# Reshaping a nanobody against Cadherin-13

The nanobody in this tutorial covered a patch of strands and neighbouring loops on a cadherin domain of mouse Cadherin-13. The patch offered hydrophobic side chains, a few charges and exposed backbone for hydrogen bonding. All structures were computed, and each outcome is a prediction model's assessment of the interface, not a measurement.

Target: YPDPMMVTKQENISVGSVLLTVNATDPDSLQHQTIRYSIYKDPAGWLSINPINGTVDTTAVLDRESPFVHNSVYTALFLAIDSGNPPATGTGTLLITLEDINDNAPVI

Starting nanobody: QVQLQESGGGLVQAGGSLRLSCAASGQTDSLLSTGWFRQAPGKEREFVALILHVIGETYYADSVQGRFTISRDNAETTVYLQMNSLKPEDTAVYYCAAKRLGSSRLSNRYDYWGQGTQVTVSS

This is the structural model for those sequences.
């Protein structure tokens, strides 16, 4: 999967909205029959990830003014882990750019 | 950089217990996981146990499941391996290893390794 993964969303999107679907890959795919996803770091607690398909959705209204948002970007990490023994692991970075919902701002 | 130091190895009779410690120093907040591995003479290094730091999930080799317990003290940078019901086949040099955050690919590779501690189980 690309790292970092980037998406741009308006901050007022509904709770439960899908932001993106992540995908972890393994160059030695014969050892990785199933991959499970989880949130590793989500400082504001805004995100959920489907453990089977890697779909990331919101659990709260995103807030561009949050102290966890820097330069309009919210950064989170997800974990991918396979069914091997030991499990193979990887982490990926999510960069979520939040757009202001006020789209009537003057254009200069 | 992270440095890892194992301790707690020694000689023990079969059926006995030992507790190994893996002390980490340096940039330890950049670590995803810590694992224990072991190597007996003439054999390949094998997986023993793994703990993920943030979510706390644990994994064990089949040969040690139910006998060994990996744990981490979140207030300290130390990972433990409690080894109970020890058998002569558990005799090996035990290594701790740690993996960094930020790998975009799944892997079984570990970035930092300790020097090892000998565990000898006599019958």
């Amino acid at each position: 999967y690309p790292d970092p993964m980037m998406v741009t969303k308006q901050e007022n999107i509904s709770v439960g909205s899908v932001l993106l679907t992540v995908n972890a890959t393994d160059p030695d795919s014969l050892q990785h029959q199933t991959i499970r996803y989880s949130i590793y770091k989500d400082p504001a607690g805004w995100l959920s990830i489907n453990p089977i398909n890697g779909t990331v959705d919101t659990t709260a209204v995103l807030d561009r003014e949050s102290p966890f948002v820097h330069n309009s970007v919210y950064t989170a990490l997800f974990l991918a882990i396979d069914s091997g023994n030991p499990p193979a692991t990887g982490t990926g970075t999510l960069l979520i750019t939040l757009e202001d919902i006020n789209d009537n701002a003057p254009v200069i | 950089q992270v440095q890892l130091q194992e301790s707690g190895g020694g000689l023990v009779q079969a059926g006995g217990s030992l507790r190994l410690s893996c002390a980490a120093s340096g940039q330890t907040d950049s670590l995803l996981s810590t694992g224990w591995f072991r190597q007996a003479p003439g054999k390949e290094r094998e997986f023993v146990a793994l703990i993920l730091h943030v979510i706390g999930e644990t994994y064990y080799a089949d040969s040690v499941q139910g006998r060994f317990t990996i744990s981490r003290d979140n207030a300290e940078t130390t990972v433990y391996l409690q080894m109970n019901s020890l058998k002569p086949e558990d005799t090996a040099v035990y290594y701790c290893a740690a993996k960094r955050l930020g790998s975009s690919r799944l892997s079984n590779r570990y970035d930092y390794w300790g020097q090892g501690t000998q565990v000898t189980v006599s019958s």

Residues are numbered sequentially along each chain, not by an antibody scheme. Each design was compared with the parent, the best design up to that point.

## Design 1

L32W/S104W lowered computed binding. In CDR1, Trp32 kept leucine's contacts with target Tyr40, Leu79 and Thr91 and added others. In CDR3, Ser104 had only grazed the target, whereas tryptophan reached a hydrophobic pocket including target Val22, Tyr37 and Phe78. These added contacts do not explain the decline.

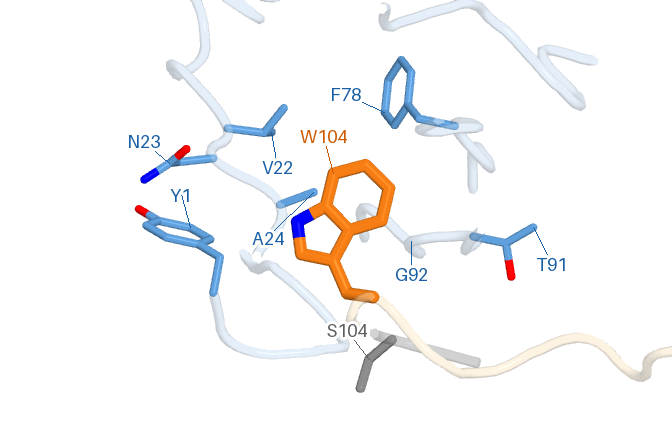
S104W beside target Val22, Ala24 and Phe78, with the old side chain gray, the new one orange and target residues blue. Dashes in these pictures mark polar contacts in a single prediction; a bond that most other predictions lack is treated as absent in the text.

## Design 2

I55L/Y59D/S107P was predicted to be very harmful, and the model could no longer place the nanobody reliably. Binder Ile55 had been marginal, but Tyr59 had hydrogen-bonded to target Arg36 and rested against Ile81 and Pro87. Binder Ser107 had paired its backbone with target Thr89, which proline, lacking an amide hydrogen, might disrupt.

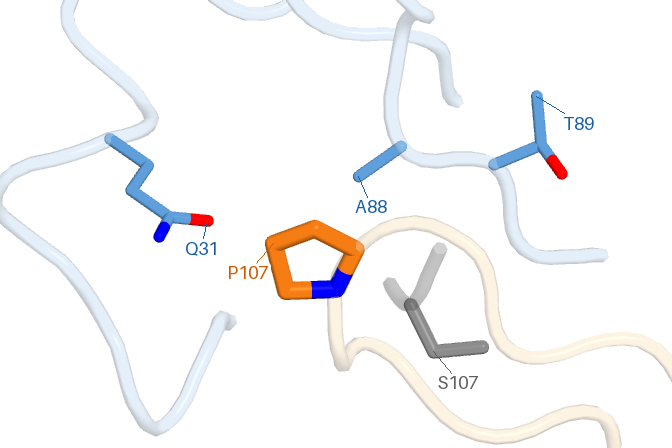
S107P, overlaid on the parent's pose, near target Ala88 and Thr89.

## Design 3

With Y59D/S107G, computed binding fell steeply, again without a reliable placement. Both this design and the last exchanged the binder's Tyr59 ring for a short, charged side chain, poorly suited to target Ile81 and Pro87. That is a plausible cause, though both also changed Ser107.

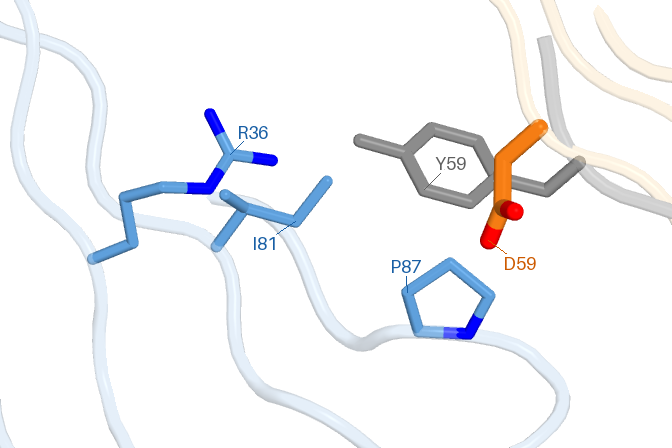
Y59D near target Arg36, Ile81 and Pro87.

## Design 4

L106T/S107I sent computed binding down. Binder Leu106 had nestled among target Ala24, Ile35, Ala80 and their neighbours; the smaller, polar threonine instead hydrogen-bonded to the backbone of target Asp28. Binder Ile107 touched target Pro86 and Ala88, but backbone bonds to target Thr89 and Thr91 were lost, suggesting that CDR3 had shifted.

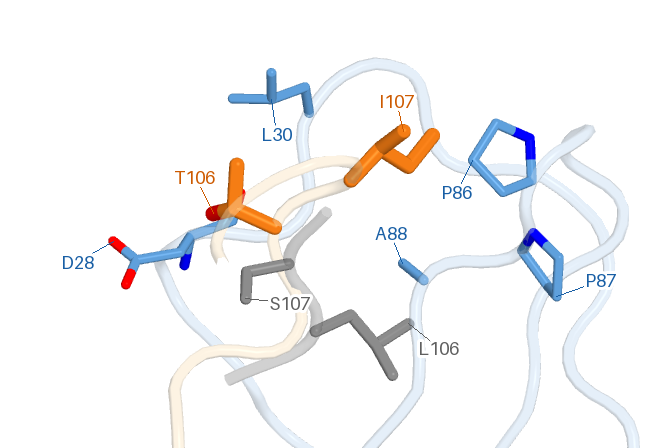
L106T/S107I near target Asp28, Pro86 and Ala88, with the parent overlaid on the new pose.

## Design 5

L101P was predicted to be helpful, and this design became the parent. Proline lay against target Tyr40 and Thr91, just as leucine had. Elsewhere, binder Leu52 and Leu106 gained contact with target Ile81, and binder Ile55 with target Leu79. Proline restricts backbone motion, so it may have steadied CDR3 in a shape that fitted.

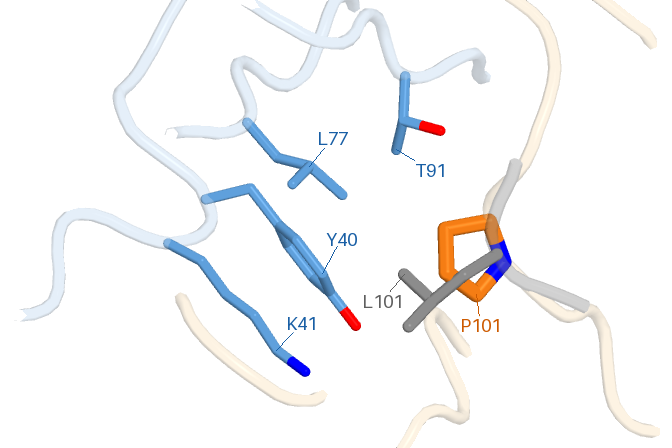
L101P beside target Tyr40 and Thr91.

## Design 6

Computed binding went down with Y59F/S103R/L106I. Without a hydroxyl, binder Phe59 lost the hydrogen bond to target Arg36, while Arg103 preserved serine's backbone pairing with target Thr91. Binder Ile106 stayed in its hollow but lost the backbone bond to target Thr25, perhaps because isoleucine branches closer to the main chain.

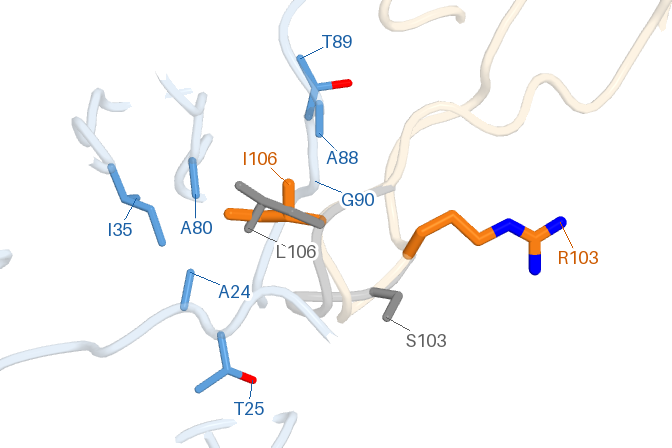
L106I/S103R near target Thr25, Ile35 and Ala80.

## Design 7

S104F left computed binding about level, and the parent stayed. Serine had offered only a backbone bond to target Thr91. Phenylalanine kept it, added another to target Thr25, and filled the pocket lined by target Met5, Val22, Ala24, Tyr37, Phe78 and Ala80. Why such a good chemical match brought no gain is unclear.

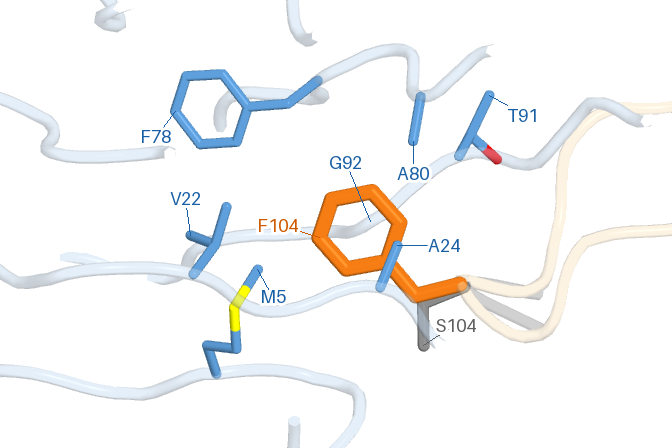
S104F among target Met5, Val22, Phe78 and Ala80.

## Design 8

S104F/N108R/Y110E raised computed binding and supplied the next parent. Binder Phe104 filled the same pocket. Binder Asn108 had engaged only target Ala88; the longer, positive arginine formed salt bridges with target Asp28 and Asp82 and a hydrogen bond to the Pro86 backbone. Binder position 110 had no lasting contact before or after, and Tyr59 lost its bond to target Arg36.

Since S104F alone had been neutral, Arg108 is a likely contributor, though it was never tested separately.

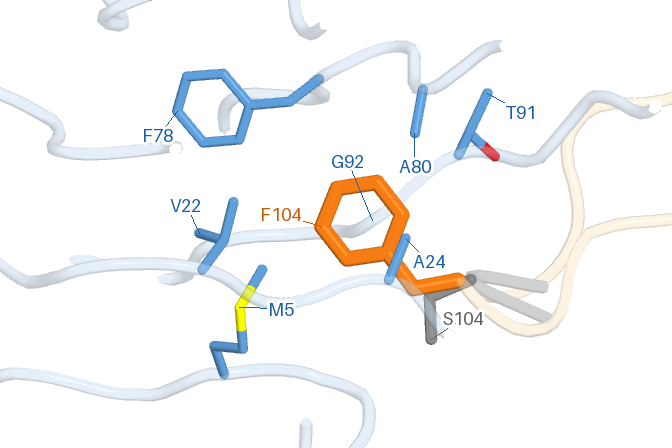
S104F in the pocket formed by target Met5, Val22, Ala24 and Phe78.

## Design 9

L32V was predicted to be harmless but was not kept. The shorter valine still touched target Tyr40 while losing Leu79 and Thr91, so those two leucine contacts appeared dispensable.

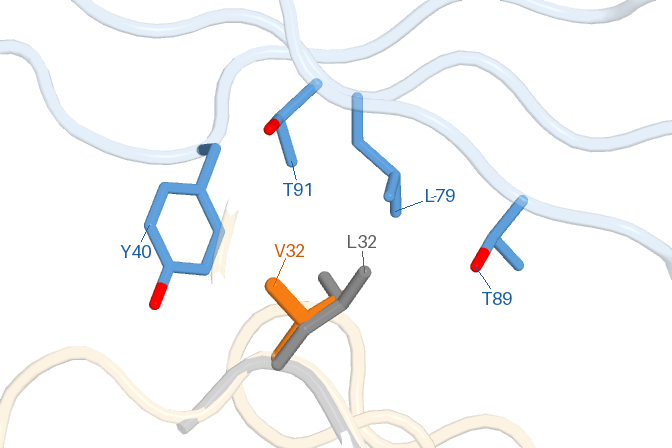
L32V near target Tyr40, Leu79 and Thr91.

## Design 10

S103T made little difference to computed binding, leaving the parent in place. Threonine paired with target Thr91 through the backbone, as serine had, and its extra methyl group found no new partner.

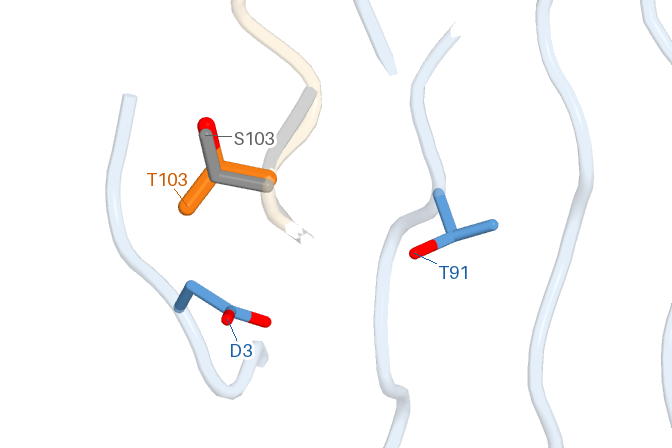
S103T near target Asp3 and Thr91.

## Design 11

Computed binding went up with K99R/S103T, which became the parent. Binder Lys99 had hydrogen-bonded to both the side chain and backbone of target Thr89. Arginine kept the first bond and moved the second to the backbone of target Pro87, while framework Phe47 gained contact with target Asn85. Binder Thr103 retained its backbone pairing and had been neutral alone, so the gain probably came from arginine's broader tip bridging two residues.

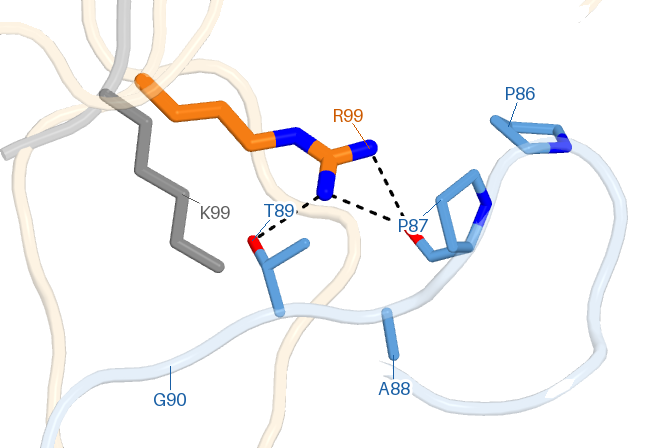
K99R beside target Pro87, Ala88 and Thr89.

## Design 12

L32V/G102L/L106N was predicted to be harmful. Binder Val32 again lost target Leu79, and Leu102 gained a backbone bond to target Thr91 as Thr103 lost its own. Binder Asn106 hydrogen-bonded to target Tyr1, Asp26 and Gly90 but gave up leucine's contacts with Ala24, Ile35 and Ile81. Polar bonds may have been a poor trade in this hydrophobic hollow, although G102L could also have contributed.

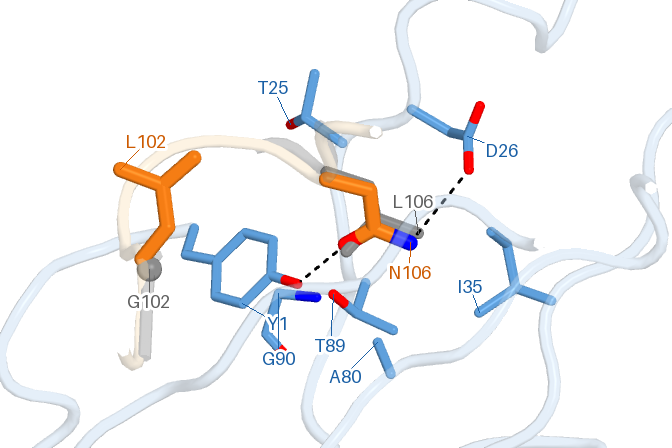
L106N/G102L near target Tyr1, Asp26, Ile35 and Gly90.

## Design 13

P101I/T103G/L106P reduced computed binding. Binder Ile101 and Gly103 kept their predecessors' contacts, though both probably loosened the loop. Binder Pro106 no longer reached target Ile35 or Ile81, and both it and Phe104 lost their backbone bonds to target Thr25.

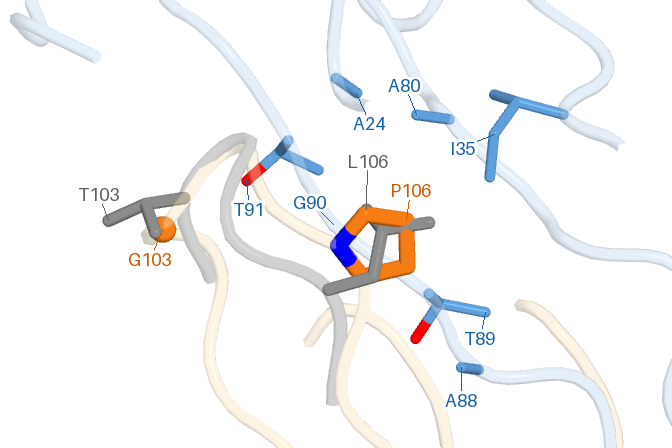
L106P/T103G near target Ile35, Ala80 and Thr91.

## Design 14

For L32Y/I55F/S107M, computed binding dropped. Binder Tyr32 kept leucine's contacts and added a hydrogen bond to target Thr89, and Met107 preserved the backbone pairing there. Binder Phe55, however, lost isoleucine's contact with target Leu79 and only brushed Ile39. The ring may have fitted poorly, but no design isolated it.

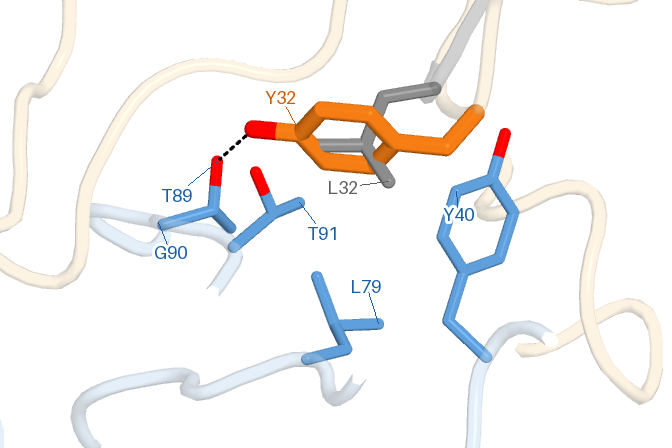
L32Y beside target Tyr40, Leu79 and Thr89.

## Design 15

T103I was predicted to be harmful. Isoleucine kept the backbone bond to target Thr91 and came to rest against target Asp3. A hydrophobic side chain beside a carboxylate may explain why it fared worse than the small, polar threonine.

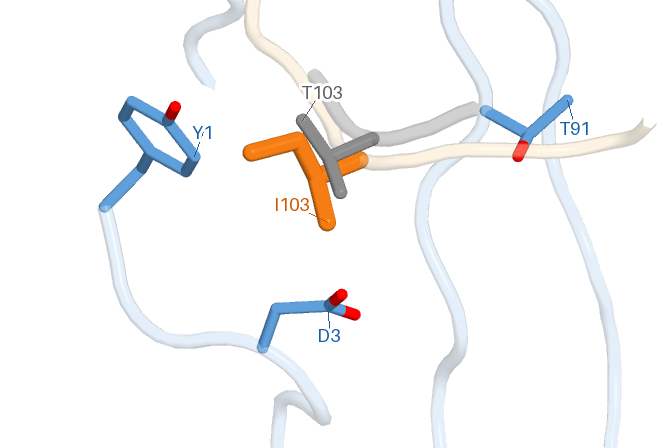
T103I near target Tyr1, Asp3 and Thr91.

## Design 16

E57K left computed binding essentially unchanged and was not adopted. The binder's salt bridge to target Arg36 disappeared, and lysine found no lasting partner. That bridge apparently contributed little, as is common when water competes for the charges.

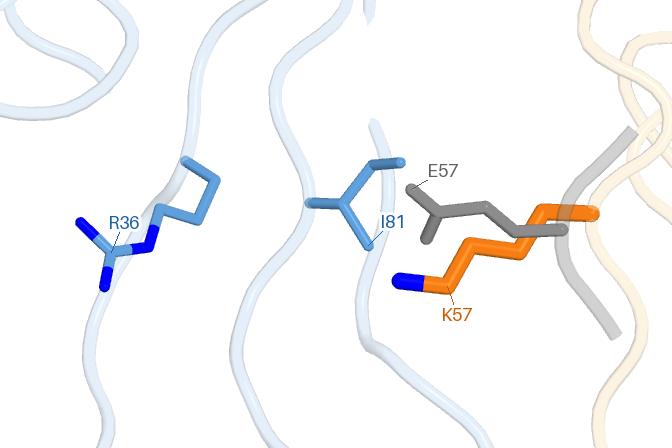
E57K near target Arg36 and Ile81.

## Design 17

With L31I/V54G/L106V, computed binding declined. Binder Ile31 gained a backbone hydrogen bond to target Tyr40, which leucine had only skimmed, while Gly54 lost valine's contact with that ring. Binder Val106 kept its bond to target Thr25 but fell short of Ala24, Ile35 and Ile81. Either loss of hydrophobic contact could have mattered.

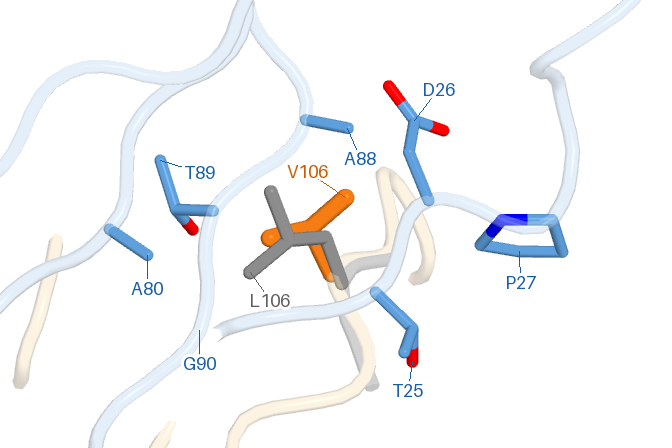
L106V near target Thr25, Asp26, Ala80 and Thr89.

## What this target wants from a binder

Design 11 was the best overall, carrying K99R/L101P/S103T/S104F/N108R/Y110E. Its modelled interface was confident, and its computed binding was far above that of the starting nanobody.

Final nanobody: QVQLQESGGGLVQAGGSLRLSCAASGQTDSLLSTGWFRQAPGKEREFVALILHVIGETYYADSVQGRFTISRDNAETTVYLQMNSLKPEDTAVYYCAARRPGTFRLSRREDYWGQGTQVTVSS

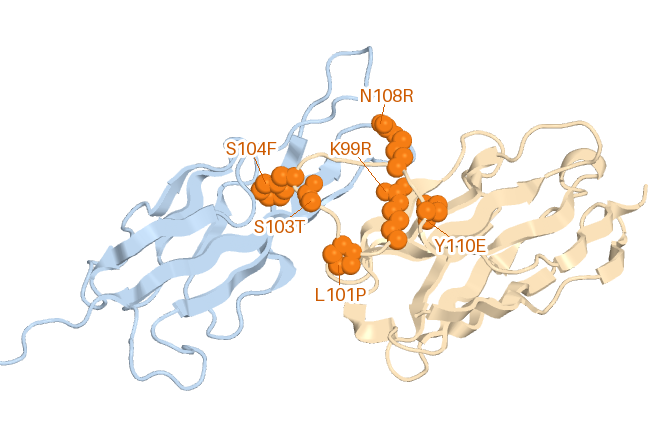
The final complex, with the target pale blue, the binder pale orange and changed side chains as orange spheres.

The predictions favored a CDR3 that paired its backbone with target Thr25, Thr89 and Thr91. Within that binder loop, they favored proline at 101, a small polar residue at 103 and leucine at 106, in the hollow around target Ile35 and Ala80. Arginines suited binder positions 99 and 108, reaching the backbone of target Pro87 and Pro86 and, from 108, the charge of Asp82. Binder Phe104 filled the pocket at target Phe78, though it brought no gain alone. Outside CDR3, binder Tyr59 covered target Pro87, while Leu32 and Glu57 each tolerated a replacement.

The predictions argued against isoleucine at binder position 103. Every design that replaced binder Leu106, Ser107 or Tyr59 also lost computed binding, most sharply those carrying Asp59, although these changes always came with others.